The target was the DUF4157 domain-containing protein from Gemmatimonas aurantiaca.

Target sequence: MSTSKIMVVEGIRVRATTNARVPRAITWLRYLPRRVNDWALRHTGRTPLPEHLRPSRLTLGVTLGVHMRFSEDGPDVSPQLFTHEFQHVLQRKRLGFWEYYRRYLVDLVRDGYDHDHDLEREAREYARDNAARFARYCDMLPRRSGHLNDQQAA

Starting minibinder: NIIKKLIKKNKKIFEKNSKKVVKIFKKDSDDDDDKETIKELKMALKLLQKLFLKKLTKIFKKIFQ

Predicted structure:
């Protein structure tokens, strides 16, 4: 079902996994604190955030250290998504375990990005600016045999 | 002491769901080659639990005091 491969991306040895179920499960847990916060806001008279602002791109990829896990098969992983997750590899290496997860999880729990602590914003901007440079790495991602997009590539 | 009881219940719920996430991860992996990733996942989930329960305590204090 899932397939993993060791890759060297920009001089860093990473593990890339495609067809993983973990991104969806982790996304649910990442939003649990916000769901409790939204419940509390309703009971204190504040309007909760619209649903479409919360569950976006987190269902497609998650990064744990040097391990990037994607829910899609290799040919379907966009260069932007790949680059976004690779920035999390860079952030984790730069900040170390405790500071990376402290920043990342505080944002998850607090419902906001009020300083320069928005690691997701940094990853989005990095991907927007650099996705084309990383497109070749997407061609190297693990794929299932018989993937339709490969058969129609022309 | 309703707040402590609610926090204890939510702690158990979080732990149950965290175990499910780890189990799903192990089914998706090549077993022992992912030991470092599993360790990182478990540590991150533990930190998330601490932060989540801290926030939940603040919310319950506003509701139940």
């Amino acid at each position: 079902m899932s397939t993993s491969k060791i890759m060297v991306v920009e001089g860093i040895r990473v593990r890339a996994t495609t067809n993983a179920r973990v991104p969806r499960a982790i996304t649910w847990l990442r939003y649990l604190p916000r769901r409790v916060n939204d419940w509390a806001l309703r009971h204190t008279g504040r309007t909760p955030l619209p649903e479409h602002l919360r569950p976006s791109r987190l269902t497609l990829g998650v990064t744990l250290g040097v391990h990037m896990r994607f829910s899609e098969d290799g040919p379907d992983v966009s260069p932007q998504l790949f680059t976004h997750e690779f920035q999390h590899v860079l952030q984790r290496k730069r900040l170390g375990f405790w500071e990376y997860y402290r920043r990342y999880l505080v944002d998850l729990v607090r419902d906001g990005y009020d300083h320069d602590h928005d690691l997701e914003r940094e990853a989005r901007e990095y991907a927007r600016d650099n996705a084309a440079r990383f497109a070749r790495y997407c061609d190297m991602l693990p794929r299932r045999s018989g993937h339709l997009n490969d058969q129609q590539a022309a | 002491n309703i707040i402590k009881k609610l926090i204890k219940k939510n702690k158990k719920i979080f732990e149950k769901n965290s175990k499910k996430v780890v189990k799903i991860f192990k089914k998706d992996s090549d077993d022992d080659d992912d030991k470092e990733t599993i360790k990182e996942l478990k540590m991150a989930l533990k930190l998330l639990q601490k932060l989540f329960l801290k926030k939940l305590t603040k919310i319950f204090k506003k509701i139940f005091q």

All structures and outcomes described here were predicted by computation, and none was measured in an experiment.

## Candidate 1: D33Y/L47T

In the starting design, the binder's loop residue D33 lay against target R15, and L47 in helix 2 touched target Y101 and L105. The double mutation scored below the start and was dropped.

Y33 reached target I6 as well as R15, but T47 kept only L105, and binder D28 and T37 lost hydrogen bonds. A short, polar threonine may cover this hydrophobic patch poorly, though either mutation could have been responsible.

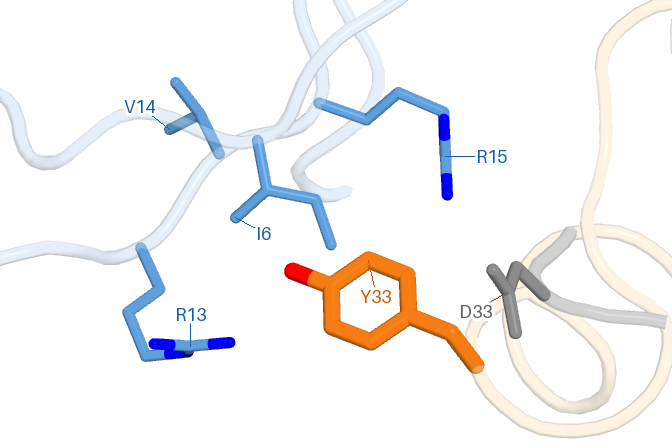
D33Y beside target I6 and R15, with the old side chain in gray, the new one in orange and target residues in blue. Here and below, any dashes link polar atoms that lie close in one sampled model; the text goes by what most predictions agree on, which may be fewer bonds.

## Candidate 2: F14Y/T37D/I59L

Binder F14 rested on target L29 and L32, T37 touched target L64 and hydrogen-bonded to H67, and I59 grazed target V36, N37 and A40. The combination was computed to be unfavorable.

Y14 held no lasting contact, while L59 settled on target A40. D37 kept H67, left L64 and formed a salt bridge with target R69, as binder D28 lost its bridges to target R21 and R69. Lost hydrophobic contact and competition between the two aspartates are both plausible causes.

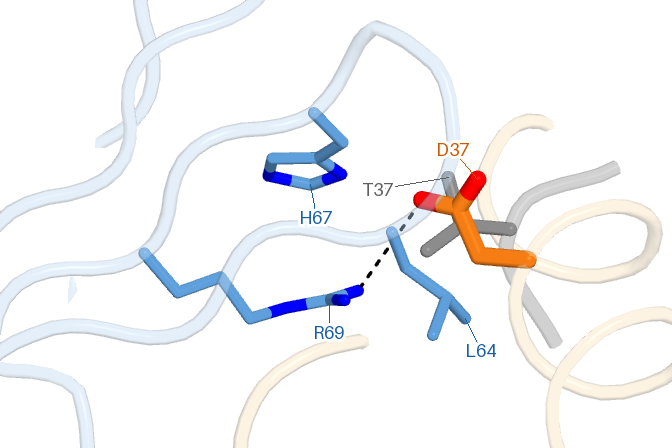
T37D with target L64, H67 and R69.

## Candidate 3: I24M/D28Q/M43Y

Binder I24 touched target R21, and M43 touched target F97. D28 sat against target A20 and R21, hydrogen-bonded to S2 and the R21 backbone, and formed salt bridges with R21 and R69. By the model, this candidate was less likely to bind than the working design.

Q28 made hydrogen bonds but no salt bridges, M24 found no stable partner, and Y43 stayed on F97. The cost may have come from a looser fit around target R21.

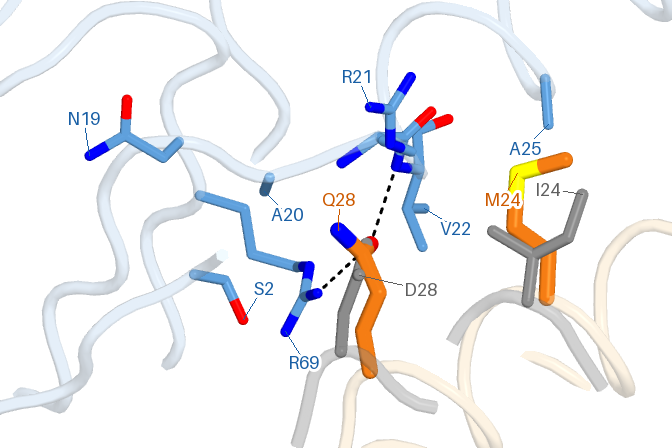
D28Q and I24M near target S2, A20, R21, V22 and R69.

## Candidate 4: E40M/I63F

Binder E40 formed a salt bridge with target R92, hydrogen-bonded to Y101 and the G65 backbone, and lay against F97 and Y101. Binder I63 touched target W39. The pair scored far below the working design.

The model could not place the binder reliably. Methionine cannot reproduce the polar network of a carboxylate, which makes E40M the likelier cause, although it was not tested alone.

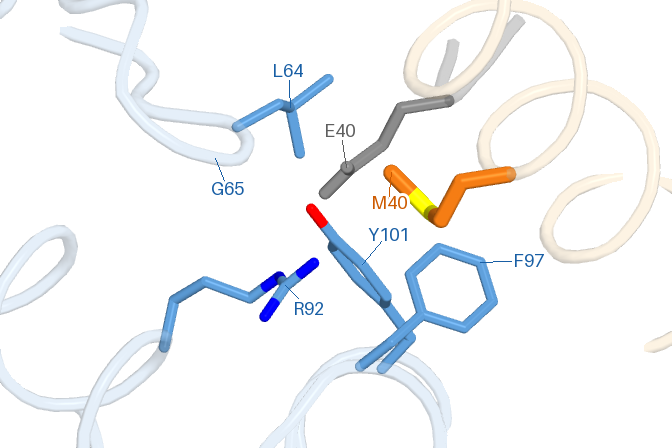
E40M among target G65, R92, F97 and Y101.

## Candidate 5: F14I/F25E/D28N

All three mutations fell in binder helix 1, where F14 covered target L29 and L32, F25 met target L64 and R69, and D28 paired with target R21 and R69. Together they were computed to be strongly unfavorable.

No dependable binding arrangement emerged. Removing two aromatic rings along with the charge at position 28 probably left this helix with too little support.

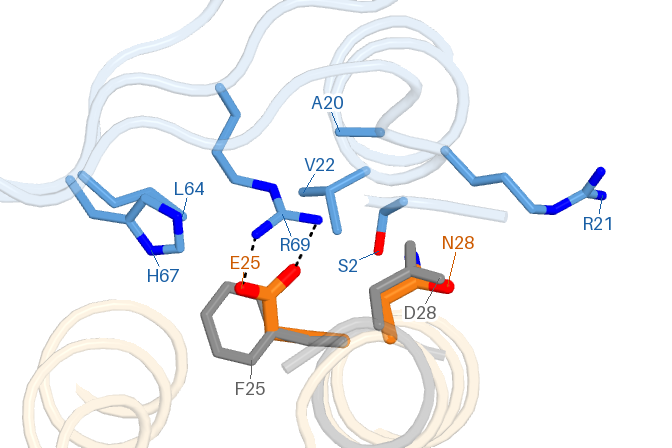
D28N and F25E with target R21, L64, H67 and R69.

## Candidate 6: N17S/E40Y/L56R

Binder N17 touched target L29, E40 linked target G65, R92 and Y101, and L56 leaned on target V36. The mutations made binding far less likely, by the model.

The complex was too uncertain for new contacts to be read. Tyrosine may fit the glutamate's site badly, but shortening N17 or bringing a charge to hydrophobic V36 could also have mattered.

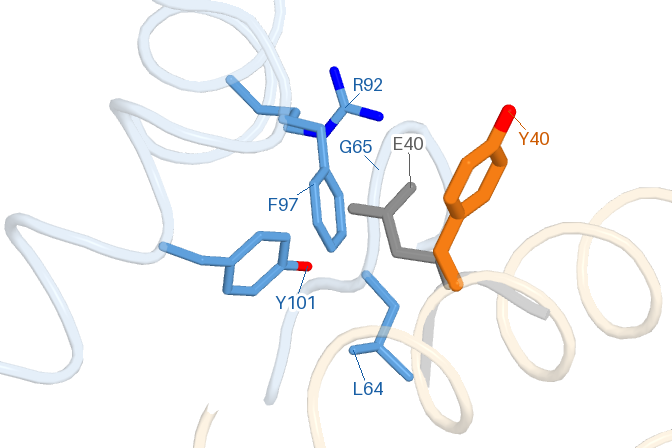
E40Y, with the variant laid onto the earlier design's pose, beside target G65, R92, F97 and Y101.

## Candidate 7: E40Q/L48I/F52K

Binder E40 held its polar network around target R92, L48 contacted target L105 and L108, and F52 covered target L32, P33 and V36. This candidate scored well under the working design, by a large margin.

Its position on the target was unresolved. Glutamine keeps the shape of glutamate without the charge, and lysine brings a charge to a nonpolar patch, so either might have disrupted the interface.

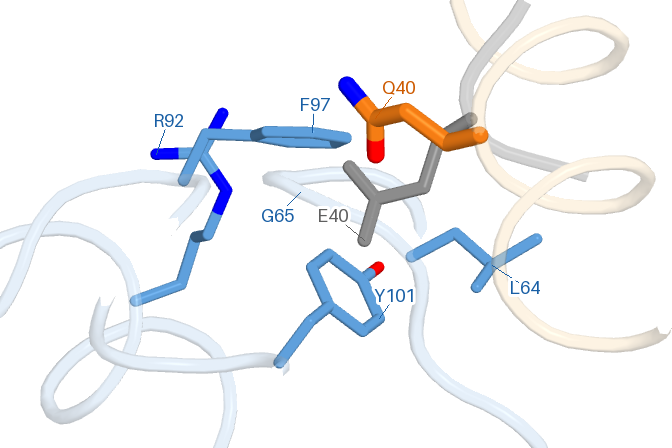
E40Q with target G65, R92, F97 and Y101.

## Candidate 8: D28G/A44P

Binder D28 engaged target R21 and R69 from the end of helix 1, while A44 faced target Y101 from within helix 2. The computed effect was highly unfavorable.

There was no trustworthy structure to inspect. Glycine removes the side chain and proline interrupts helical hydrogen bonding, so the binder's own fold may have suffered along with its contacts.

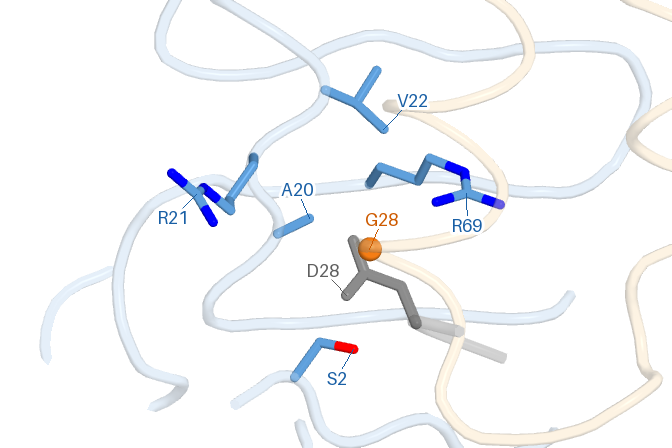
D28G near target S2, A20, R21 and R69.

## Candidate 9: S18Y/A44V/F52M

Binder S18 only brushed target L29, A44 touched target Y101, and F52 lay on target L32, P33 and V36. The candidate scored about level with the working design and was not adopted.

Y18 made no persistent contact, V44 added target F97, and M52 exchanged L32 for target V109. Elsewhere, binder D31 gained a salt bridge with target R15, while binder F14 and V21 lost some packing. Gains and losses may have cancelled, and positions 44 and 52 appeared to tolerate other hydrophobic residues.

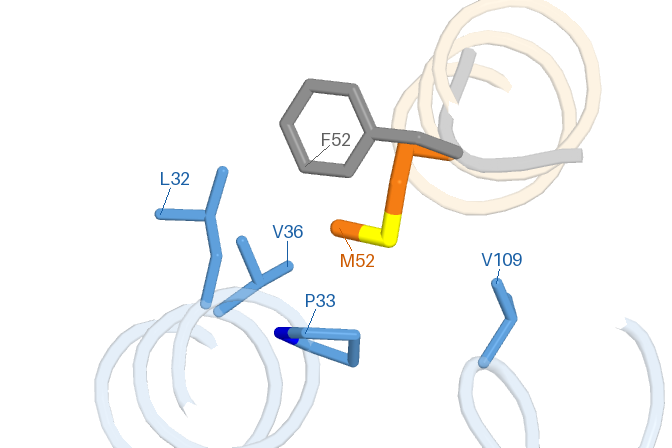
F52M with target L32, P33, V36 and V109.

## Candidate 10: D28S/D34N/L48N

Binder D28 formed salt bridges with target R21 and R69, D34 formed one with target R15, and L48 sat against target L105 and L108. Replacing them was computed to be unfavorable.

S28 made only a hydrogen bond to R69, N34 lost its hold on the target, and N48 merely skimmed target L29. Binder E40 also lost its bond to the target G65 backbone. Losses of charge pairing and hydrophobic packing probably both contributed.

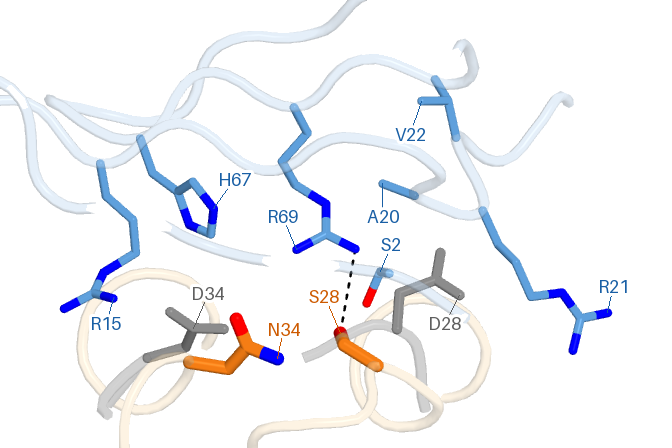
D28S and D34N near target R15, R21, H67 and R69.

## Candidate 11: D28N/E40P

These mutations replaced the binder acids that paired with target R21 and R69 (D28) and target R92 (E40). By the model, the result was much less likely to bind.

No reliable placement was found. Proline probably distorted helix 2 as well as erasing the E40 network. Every candidate lacking E40 fared this way, though each carried other mutations too.

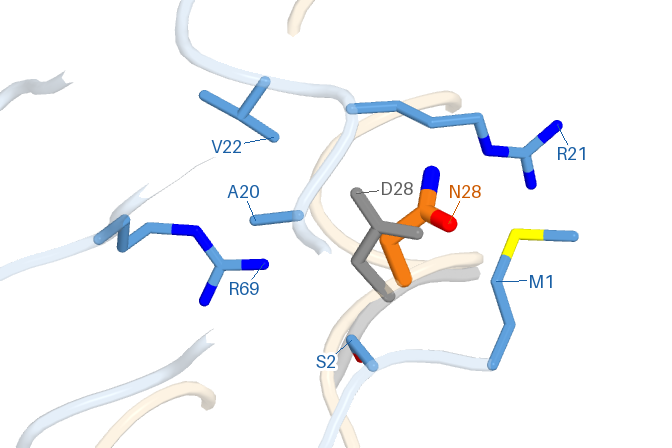
D28N, with the variant laid onto the earlier design's pose, beside target S2, A20, R21 and R69.

## Candidate 12: L45F

Binder L45, in helix 2, made only glancing contact with target L29. The mutation was computed to be roughly neutral, so the starting sequence remained the working design.

F45 rested against L29, and binder K55 gained a hydrogen bond to the target R110 backbone. The contacts did not explain why these additions brought no benefit.

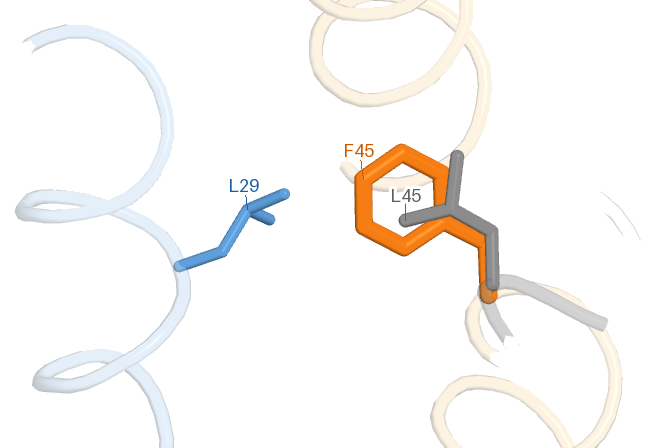
L45F beside target L29.

## Candidate 13: D28E

This mutation lengthened binder D28, which had contacted target S2, A20, R21 and R69, by one methylene group. It scored above the start and became the working design.

E28 lay against target S2, A20 and R21 and hydrogen-bonded to the backbones of both R21 and V22. Binder S29 gained a hydrogen bond to target R69, I13 met target W28, and D34 met target H67. The original salt bridges at position 28 were absent from this structure, so the benefit more likely came from a carboxylate that reached the target backbone better.

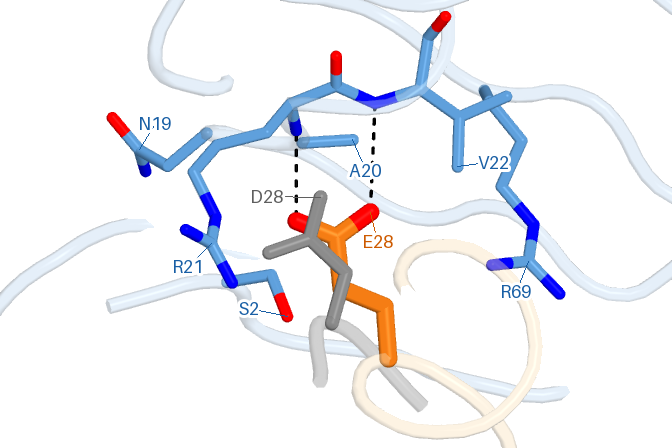
D28E with target S2, A20, R21, V22 and R69.

## Candidate 14: I24V/K55R

In the new working design, binder I24 touched target R21 and V22. K55 lay on target V109 and hydrogen-bonded to N37 and the backbones of V109 and R110. The pair was computed to be favorable and was carried forward with D28E.

V24 added target A25, while R55 kept the N37 bond and traded the other contacts for target Y113. Binder E28 gained a salt bridge with target R69 as S29 lost its bond there. Valine may have let helix 1 sit closer, or arginine may have suited the tyrosine ring, but the two effects were not separated.

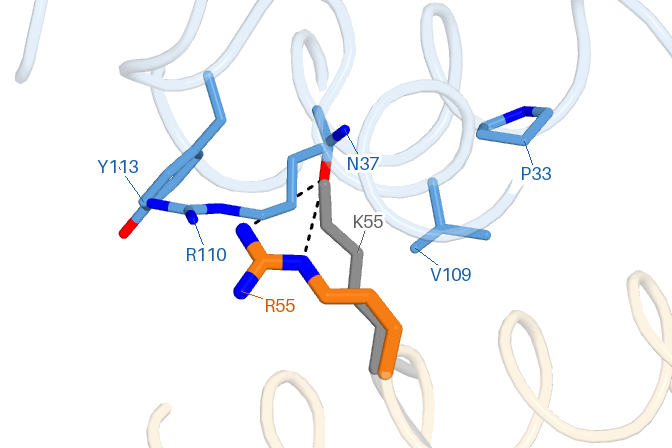
K55R with target N37, V109, R110 and Y113.

## Candidate 15: N17A

Binder N17, in helix 1, lay against target W28 and L29. Alanine scored far below the working design, and N17 was retained.

A17 scarcely reached L29. Binder I13 also lost target W28, E40 lost target L64, and L48 lost target L108. Since one mutation altered contacts on both helices, asparagine probably helped seat the whole binder, despite being a polar residue on a largely nonpolar surface.

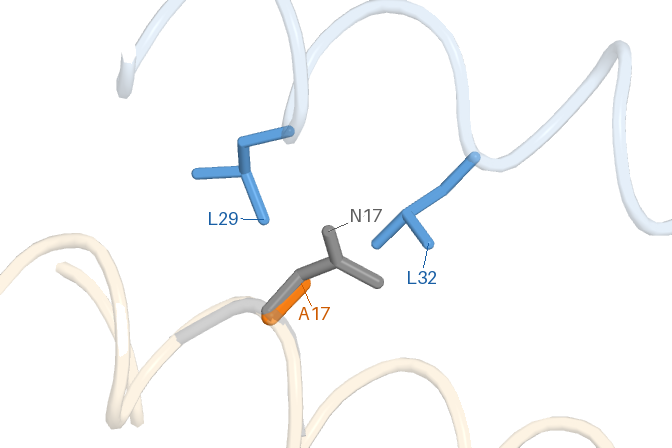
N17A, with the old binder laid onto the new pose, beside target L29 and L32.

## Candidate 16: K27E/L48F/F52Y

Binder K27 had no stable contact, although it had been near the like-charged target R21 in the starting design. L48 touched target L105 and L108, and F52 covered target L32, P33 and V36. This candidate was more likely to bind, by the model, and all three mutations were kept.

E27 formed a salt bridge with R21. F48 kept the leucine's partners and added target L29, P33 and V109, while Y52 preserved the old ring's contacts and binder F64 reached target W39. Matching the arginine's charge and filling the space between target helices are both plausible reasons, but neither was isolated.

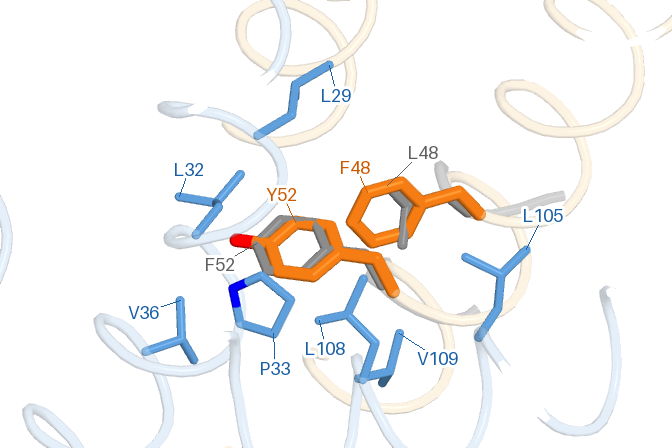
L48F and F52Y among target L29, L32, P33, V36, L105, L108 and V109.

## The resulting design

Candidate 16 was the best overall. It carried I24V/K27E/D28E/L48F/F52Y/K55R, scored far above the start and had a confidently predicted interface.

Final sequence: NIIKKLIKKNKKIFEKNSKKVVKVFKEESDDDDDKETIKELKMALKLFQKLYLKRLTKIFKKIFQ

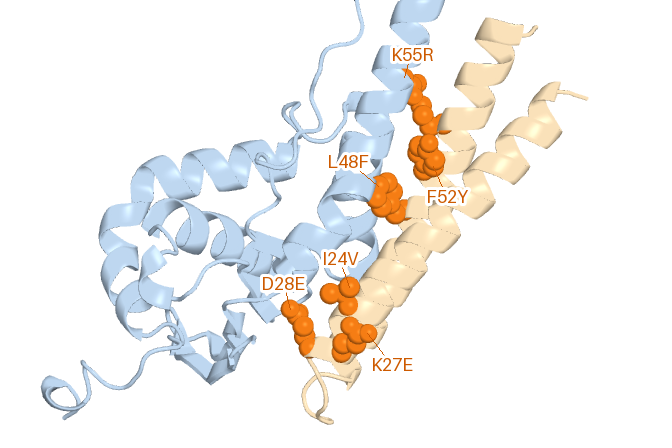
The whole final complex, with the target in pale blue, the binder in pale orange and side chains that differ from the start as orange spheres.

The predictions favored acidic binder residues facing the target's arginines: E40 at R92, where it also bonded to G65 and Y101, E27 and E28 at R21, and the loop aspartates at R15. Glutamate at position 28, which also reached target R69, was the only improvement shown by a single mutation. Along helix 1, they favored keeping N17 against target W28 and L29, with hydrophobic residues at 14, 21, 24 and 25.

On helix 2, the favored arrangement had leucine at 47, a large hydrophobic ring at 48 spanning target L29 and L105, an aromatic residue or methionine at 52, and arginine at 55 near target N37. Extra bulk at 45 brought no computed gain.

The clearest mutation to avoid was N17A. On the evidence of combined mutations, the predictions also disfavored replacing E40, making position 28 neutral, putting proline in helix 2, and placing small polar or charged side chains at binder positions 25, 47, 48, 52 or 56.